Designing a minibinder for the molybdopterin synthase sulfur carrier subunit

The target is the molybdopterin synthase sulfur carrier subunit from Paenibacillus.

Target sequence: MKIEISLFAGLAERLGTSRISLNCSESSLTAERLKKLLSDAYPDASPLISAAMVAVNQEYAAANCPIQEKDEIALIPPVSGG

Starting binder: GESESERERRREEIAELAEQLDRIIGAIDDLIRKAREGKSVSVSALPYLRNMAARNLRKLIEAIASQ

Structure prediction before any mutation:
């Protein structure tokens, strides 16, 4: 399946783009697994990816939230500092 | 009847929804704080954050109402 992901704030800066595509062969994918795949593909951004909130169709996605090919996905990292 | 395990799981669900809402609001507050400091901020995440908060609040209300 092909997943389109919107990146915000420090993630967009770190990866140099506000949007990426991820091809994965898995038939079932969760928000937690998505983060793992992204961390493997972008290891320098792994701490930001790990800490980011995942939005699926503009809803907060818990770790076990399923992801489908046509879902709108966004990663929103924490803002550094308090 | 609802068992004790089911009641505990719903209490955990309520706590998780509230925690998630707090995280969403915190992200919004951080953007507001940076804007008030005169820093350049991207507001493109605001519609996502607002909708996430609204939907989490709806789910929280539903979970509480079913207690």
């Amino acid at each position: 399946m092909k997943i389109e992901i919107s990146l915000f704030a420090g993630l967009a800066e770190r990866l140099g783009t506000s949007r990426i595509s991820l091809n994965c062969s898995e038939s079932s994918l969760t928000a937690e697994r998505l983060k793992k795949l992204l961390s493997d593909a972008y290891p320098d951004a792994s701490p930001l990816i790990s800490a980011a909130m995942v939005a699926v169709n503009q809803e907060y996605a818990a770790a076990n939230c399923p992801i489908q090919e046509k879902d709108e996905i966004a990663l929103i990292p924490p803002v550094s500092g308090g | 009847g609802e068992s004790e395990s089911e009641r505990e799981r719903r209490r955990e669900e309520i706590a998780e929804l509230a925690e998630q809402l707090d995280r969403i609001i915190g992200a919004i507050d951080d953007l507001i704080r940076k804007a008030r400091e005169g820093k350049s901020v991207s507001v493109s995440a605001l519609p996502y954050l607002r909708n996430m908060a609204a939907r989490n609040l709806r789910k929280l209300i539903e979970a509480i109402a079913s207690q």

All structures and binding outcomes here are computed predictions that only experiments could confirm.

The first variant changes binder alanine 45 to aspartate and asparagine 56 to arginine, both in the second helix. By the model, it is more likely to bind and becomes the baseline. Asp45 keeps alanine's contact with target Phe8, while the longer Arg56 rests against target Tyr60, which asparagine only grazed. That reach may help, but the pose also shifts, and neither replacement can be credited alone.

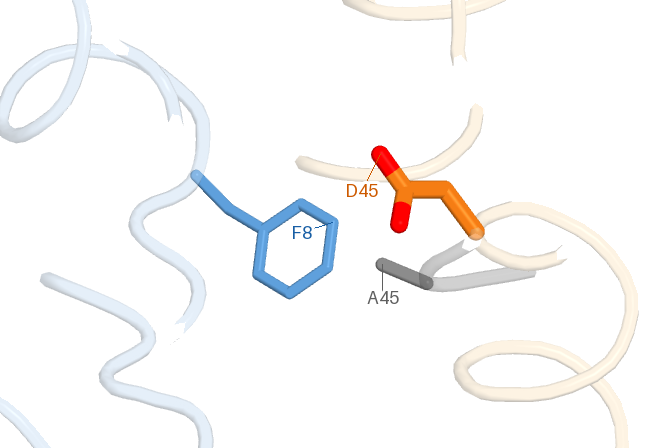
Alanine 45 to aspartate beside target Phe8, with the old binder laid onto the new pose, the old side chain gray, the new one orange and target residues blue. The close-ups each come from a single predicted structure, whose polar contacts are dashed; the text follows the consensus of the predictions, so the two can differ.

Changing alanine 27 to serine, in the first helix, makes predicted binding far less likely. Alanine lightly brushes target Phe8 and Ile76, whereas serine presses against Phe8. A hydroxyl is probably costly to bury in such nonpolar surroundings.

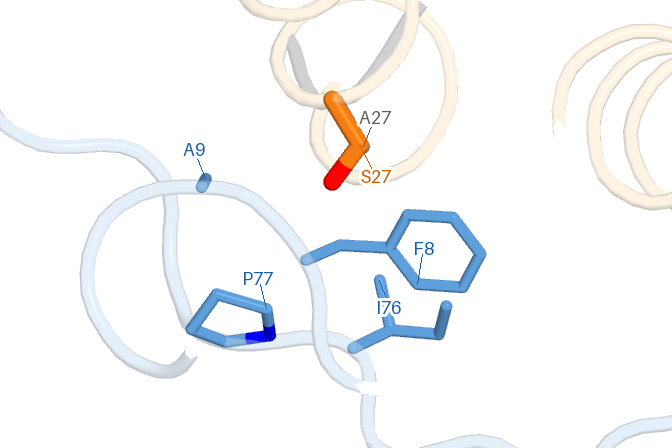
Alanine 27 to serine, with target Phe8, Ala9, Ile76 and Pro77.

The next variant changes arginine 23 to valine and methionine 52 to histidine. The model finds it far less likely to bind. Val23 still touches target Met53 but loses arginine's hydrogen bond to the target's Ala51 backbone. His52 bonds to the backbone of target Gln58 but gives up methionine's packing against Met53, Ala55, Tyr60 and Ile76. Either loss could be responsible.

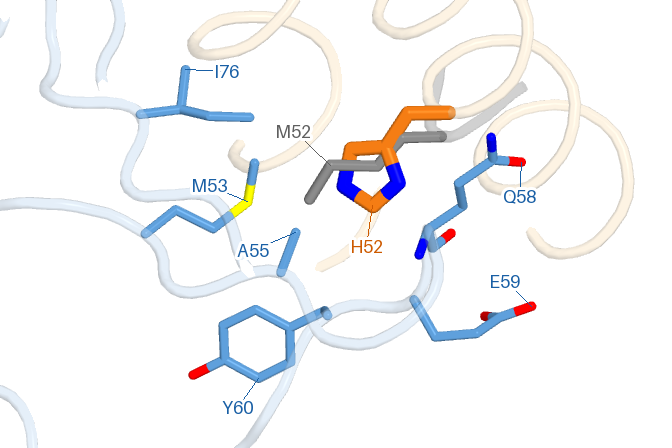
Methionine 52 to histidine, with target Met53, Ala55, Gln58, Glu59, Tyr60 and Ile76.

With arginine 33 changed to asparagine and asparagine 51 to glutamine, modelled binding is much less likely. In the baseline, Arg33 forms a salt bridge with target Glu13, and Asn51 hydrogen-bonds to target Gln58. The variant cannot be placed reliably, so its contacts are unknown.

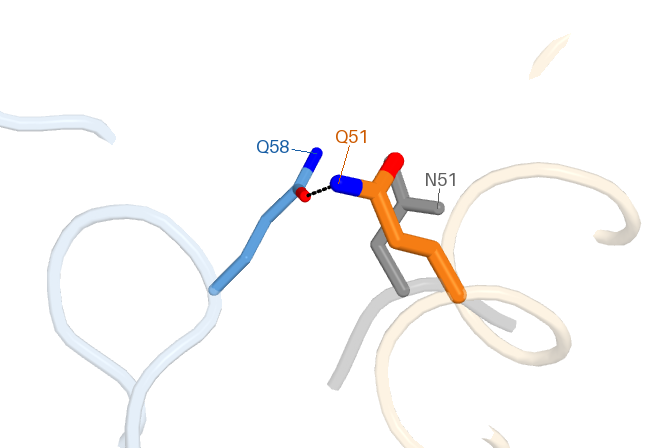
Asparagine 51 to glutamine, beside target Gln58.

Changing arginine 33 to glycine and asparagine 51 to glutamate leaves the design about as likely to bind, by the model, and the baseline stands. Gly33 has no lasting contact, and Glu51 touches target Gln58 without the hydrogen bond. Neither original polar interaction therefore seems essential, and the contacts do not explain why the previous pair fares so differently.

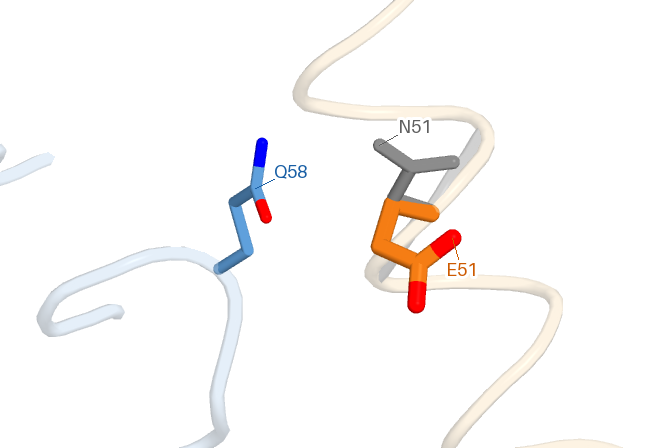
Asparagine 51 to glutamate, beside target Gln58.

Aspartate 45 to asparagine, together with arginine 55 to leucine, makes the design far less likely to bind in the model. No dependable pose emerges. Baseline Arg55 hydrogen-bonds to target Gln58 and pairs with the charge of Glu59. Leucine can do neither, a plausible cause, although the replacement beside target Phe8 may also matter.

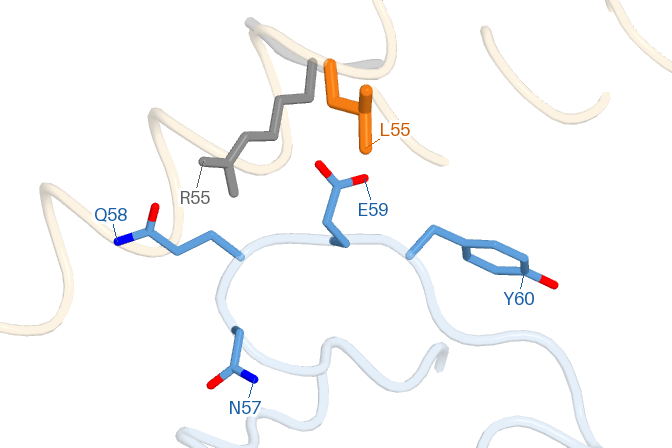
Arginine 55 to leucine, with the variant laid onto the baseline pose near target Asn57, Gln58, Glu59 and Tyr60.

Another variant changes glutamine 20 to valine and lysine 34 to histidine. Binding is predicted to be far less likely. Gln20 lies against target Met53 and Tyr60, while Lys34 only skims target Ala9, Ala12 and Glu13. Without a trustworthy pose for the variant, the cause stays open.

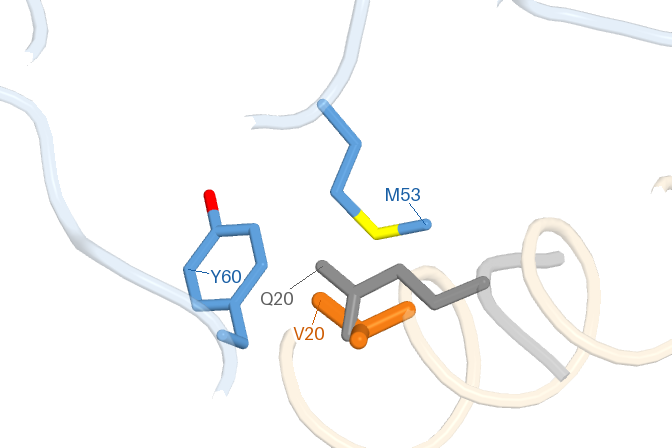
Glutamine 20 to valine, with target Met53 and Tyr60.

Changing arginine 23 to leucine leaves the design far less likely to bind, by the model. Arginine spans target Met53, Pro78 and Val79 and bonds to the Ala51 backbone; leucine retains only Pro78. This site appears to need both a long side chain and a hydrogen-bonding tip, which the earlier valine also lacks.

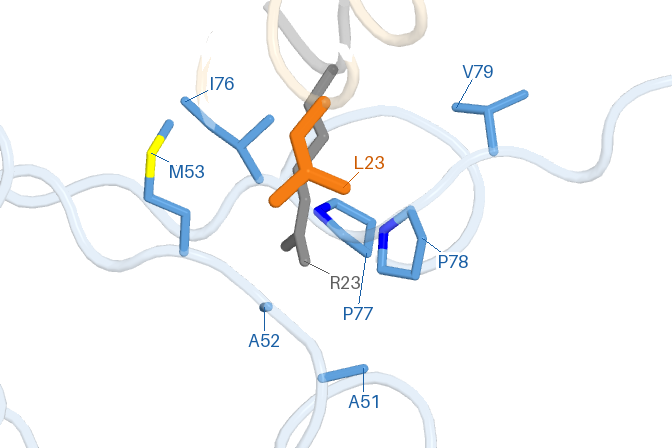
Arginine 23 to leucine, with target Ala51, Met53, Pro78 and Val79.

When lysine 34 goes to asparagine and tyrosine 48 to phenylalanine, the model rates binding far less likely. Phe48 preserves the ring's contacts with target Ala55, Gln58, Glu72 and Ala74, but has no hydroxyl to bond to the Gln58 and Glu72 backbones. Packing alone may be insufficient here, though Asn34 also loses lysine's faint contacts.

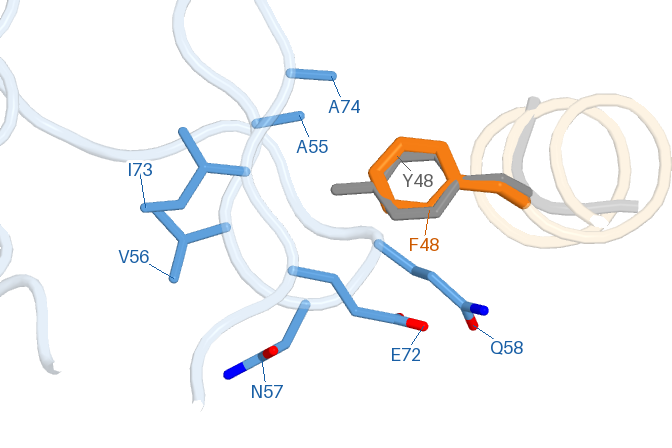
Tyrosine 48 to phenylalanine, with target Ala55, Gln58, Glu72 and Ala74.

Lysine 34 to arginine and tyrosine 48 to leucine together make computed binding far less likely. The pose is uncertain. Arginine preserves the charge, whereas leucine removes both ring and hydroxyl, making binder position 48 the likelier, though unproven, cause.

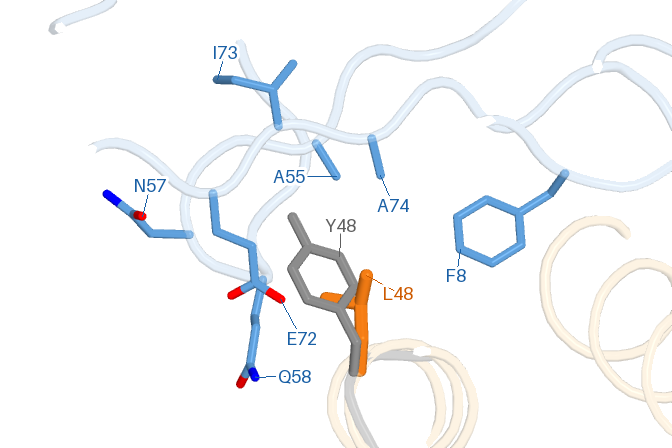
Tyrosine 48 to leucine, with target Phe8, Ala55, Gln58, Glu72 and Ala74.

A variant changing leucine 31 to tyrosine and arginine 55 to glutamine is much less likely to bind, by the model. It has no reliable placement. Tyrosine might crowd target Phe8, where leucine sits, and neutral glutamine cannot reproduce the salt bridge to target Glu59.

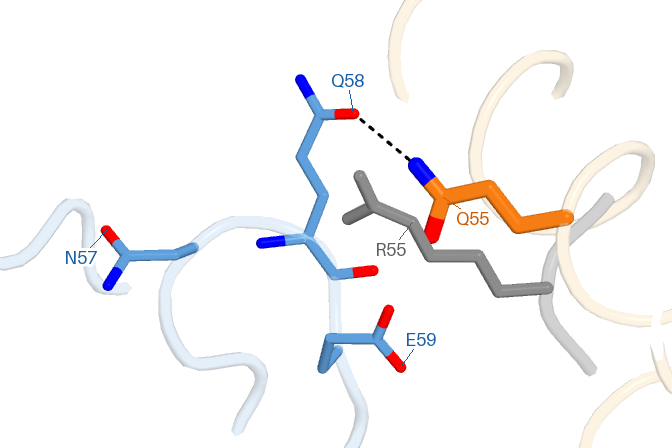
Arginine 55 to glutamine, with target Asn57, Gln58 and Glu59.

Changing tyrosine 48 to serine makes predicted binding less likely. Serine hydrogen-bonds to target Glu72 but loses the ring's packing, suggesting that bulk matters. The setback is milder than with phenylalanine or leucine, perhaps because a hydrogen bond remains, although those variants also replace binder Lys34.

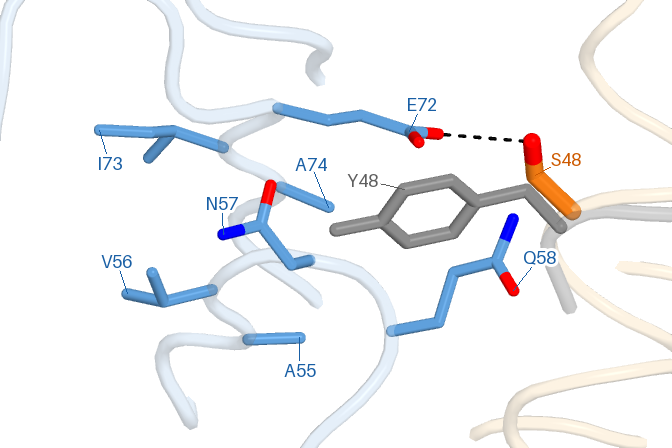
Tyrosine 48 to serine, with target Ala55, Gln58, Glu72 and Ala74.

Next, leucine 31 changes to glutamine and lysine 34 to methionine. By the model, the design is far less likely to bind. Gln31 trades packing against target Phe8 for a hydrogen bond to the Ala9 backbone, and Met34 settles against target Ala9 and Gly10. These additions may not repay the lost hydrophobic contact.

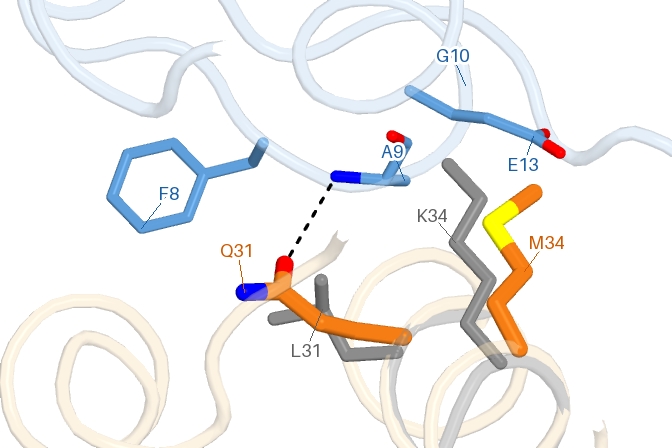
Leucine 31 to glutamine and lysine 34 to methionine, with the old binder laid onto the new pose near target Phe8, Ala9, Gly10 and Glu13.

Leucine 49 to proline makes binding far less likely in the model. Leucine touches target Phe8 and Ile76, while proline reaches only Phe8. Proline also lacks the backbone hydrogen that helps hold a helix together, so it may distort the second helix.

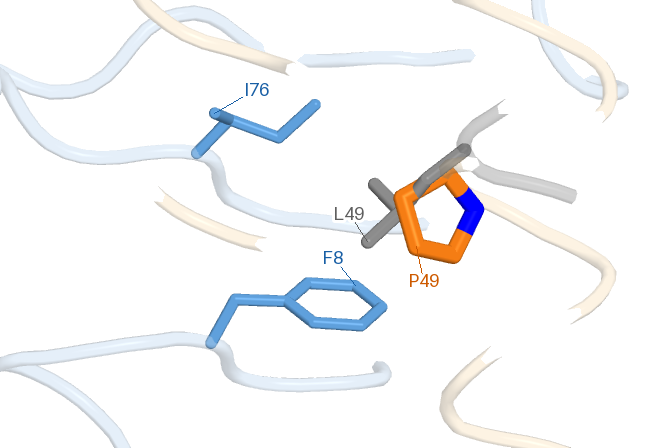
Leucine 49 to proline, with target Phe8 and Ile76.

With glutamine 20 changed to asparagine and tyrosine 48 to tryptophan, the model finds the design more likely to bind, and both replacements enter the baseline. Asn20 keeps target Met53 but releases Tyr60. Trp48 retains tyrosine's packing partners, adds target Asn57 and hydrogen-bonds to Glu72. A larger ring that still donates a hydrogen bond plausibly helps, though its effect is not isolated.

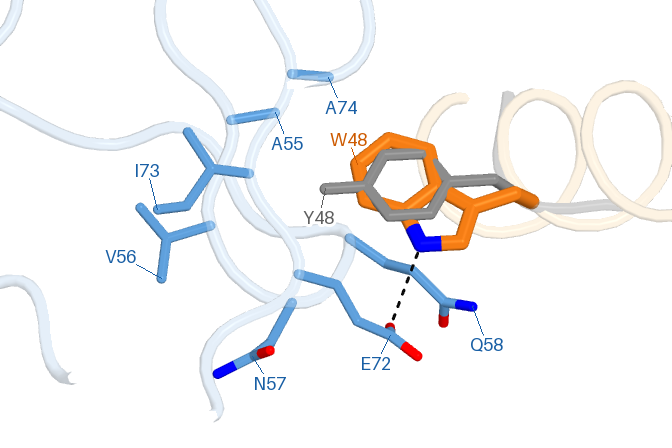
Tyrosine 48 to tryptophan, with target Ala55, Asn57, Gln58, Glu72 and Ala74.

On this baseline, methionine 52 to valine makes predicted binding more likely and is kept. Valine holds target Ala55 and Gln58 but no longer reaches Met53 or Ile76. Binder Arg23 and Leu49 now touch target Ile76, and binder Asn51 hydrogen-bonds to target Gln58, while binder Arg55 loses its salt bridge. The smaller side chain may let its neighbors fit more closely.

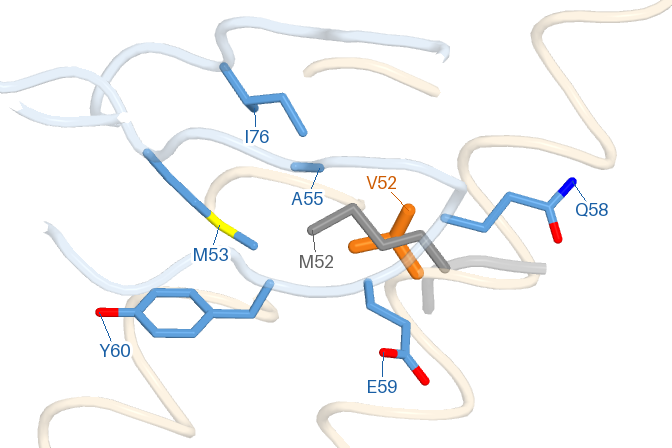
Methionine 52 to valine, with target Met53, Ala55, Gln58 and Ile76.

This design, carrying Asn20, Asp45, Trp48, Val52 and Arg56, is the best overall. By the model, it is far more likely to bind than the start, and its interface is predicted with confidence.

Final binder: GESESERERRREEIAELAENLDRIIGAIDDLIRKAREGKSVSVSDLPWLRNVAARRLRKLIEAIASQ

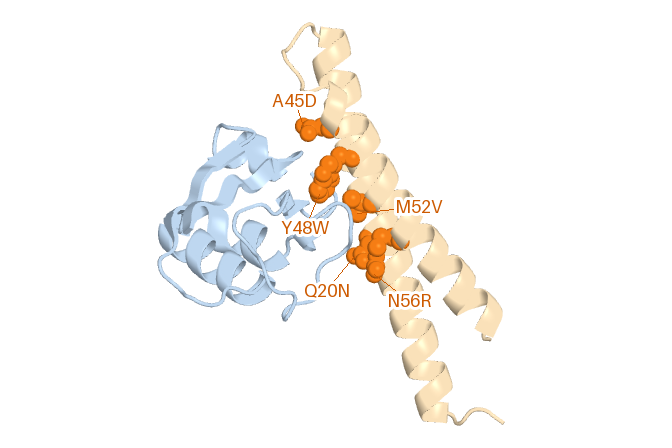
The final complex, with the target pale blue, the binder pale orange and side chains that differ from the start as orange spheres.

The predictions favor a binder that covers target Phe8 with nonpolar side chains, namely a small Ala27 with Leu31 and Leu49, and extends Arg23 across target Met53 and Pro78 to the Ala51 backbone. On the second helix, they favor a large aromatic hydrogen-bond donor at position 48, a compact hydrophobic residue at 52 and Arg55 bonded to target Gln58, although its salt bridge appears dispensable. Binder Asn20, Asp45 and Arg56 fit this interface, but like Trp48 and Arg55, they are supported only by paired replacements.

The predictions argue against serine at binder position 27 or 48, leucine at 23 and proline at 49. Every variant replacing Leu31, Lys34 or Arg55 also fares badly, always alongside another change, so these residues are safest left in place.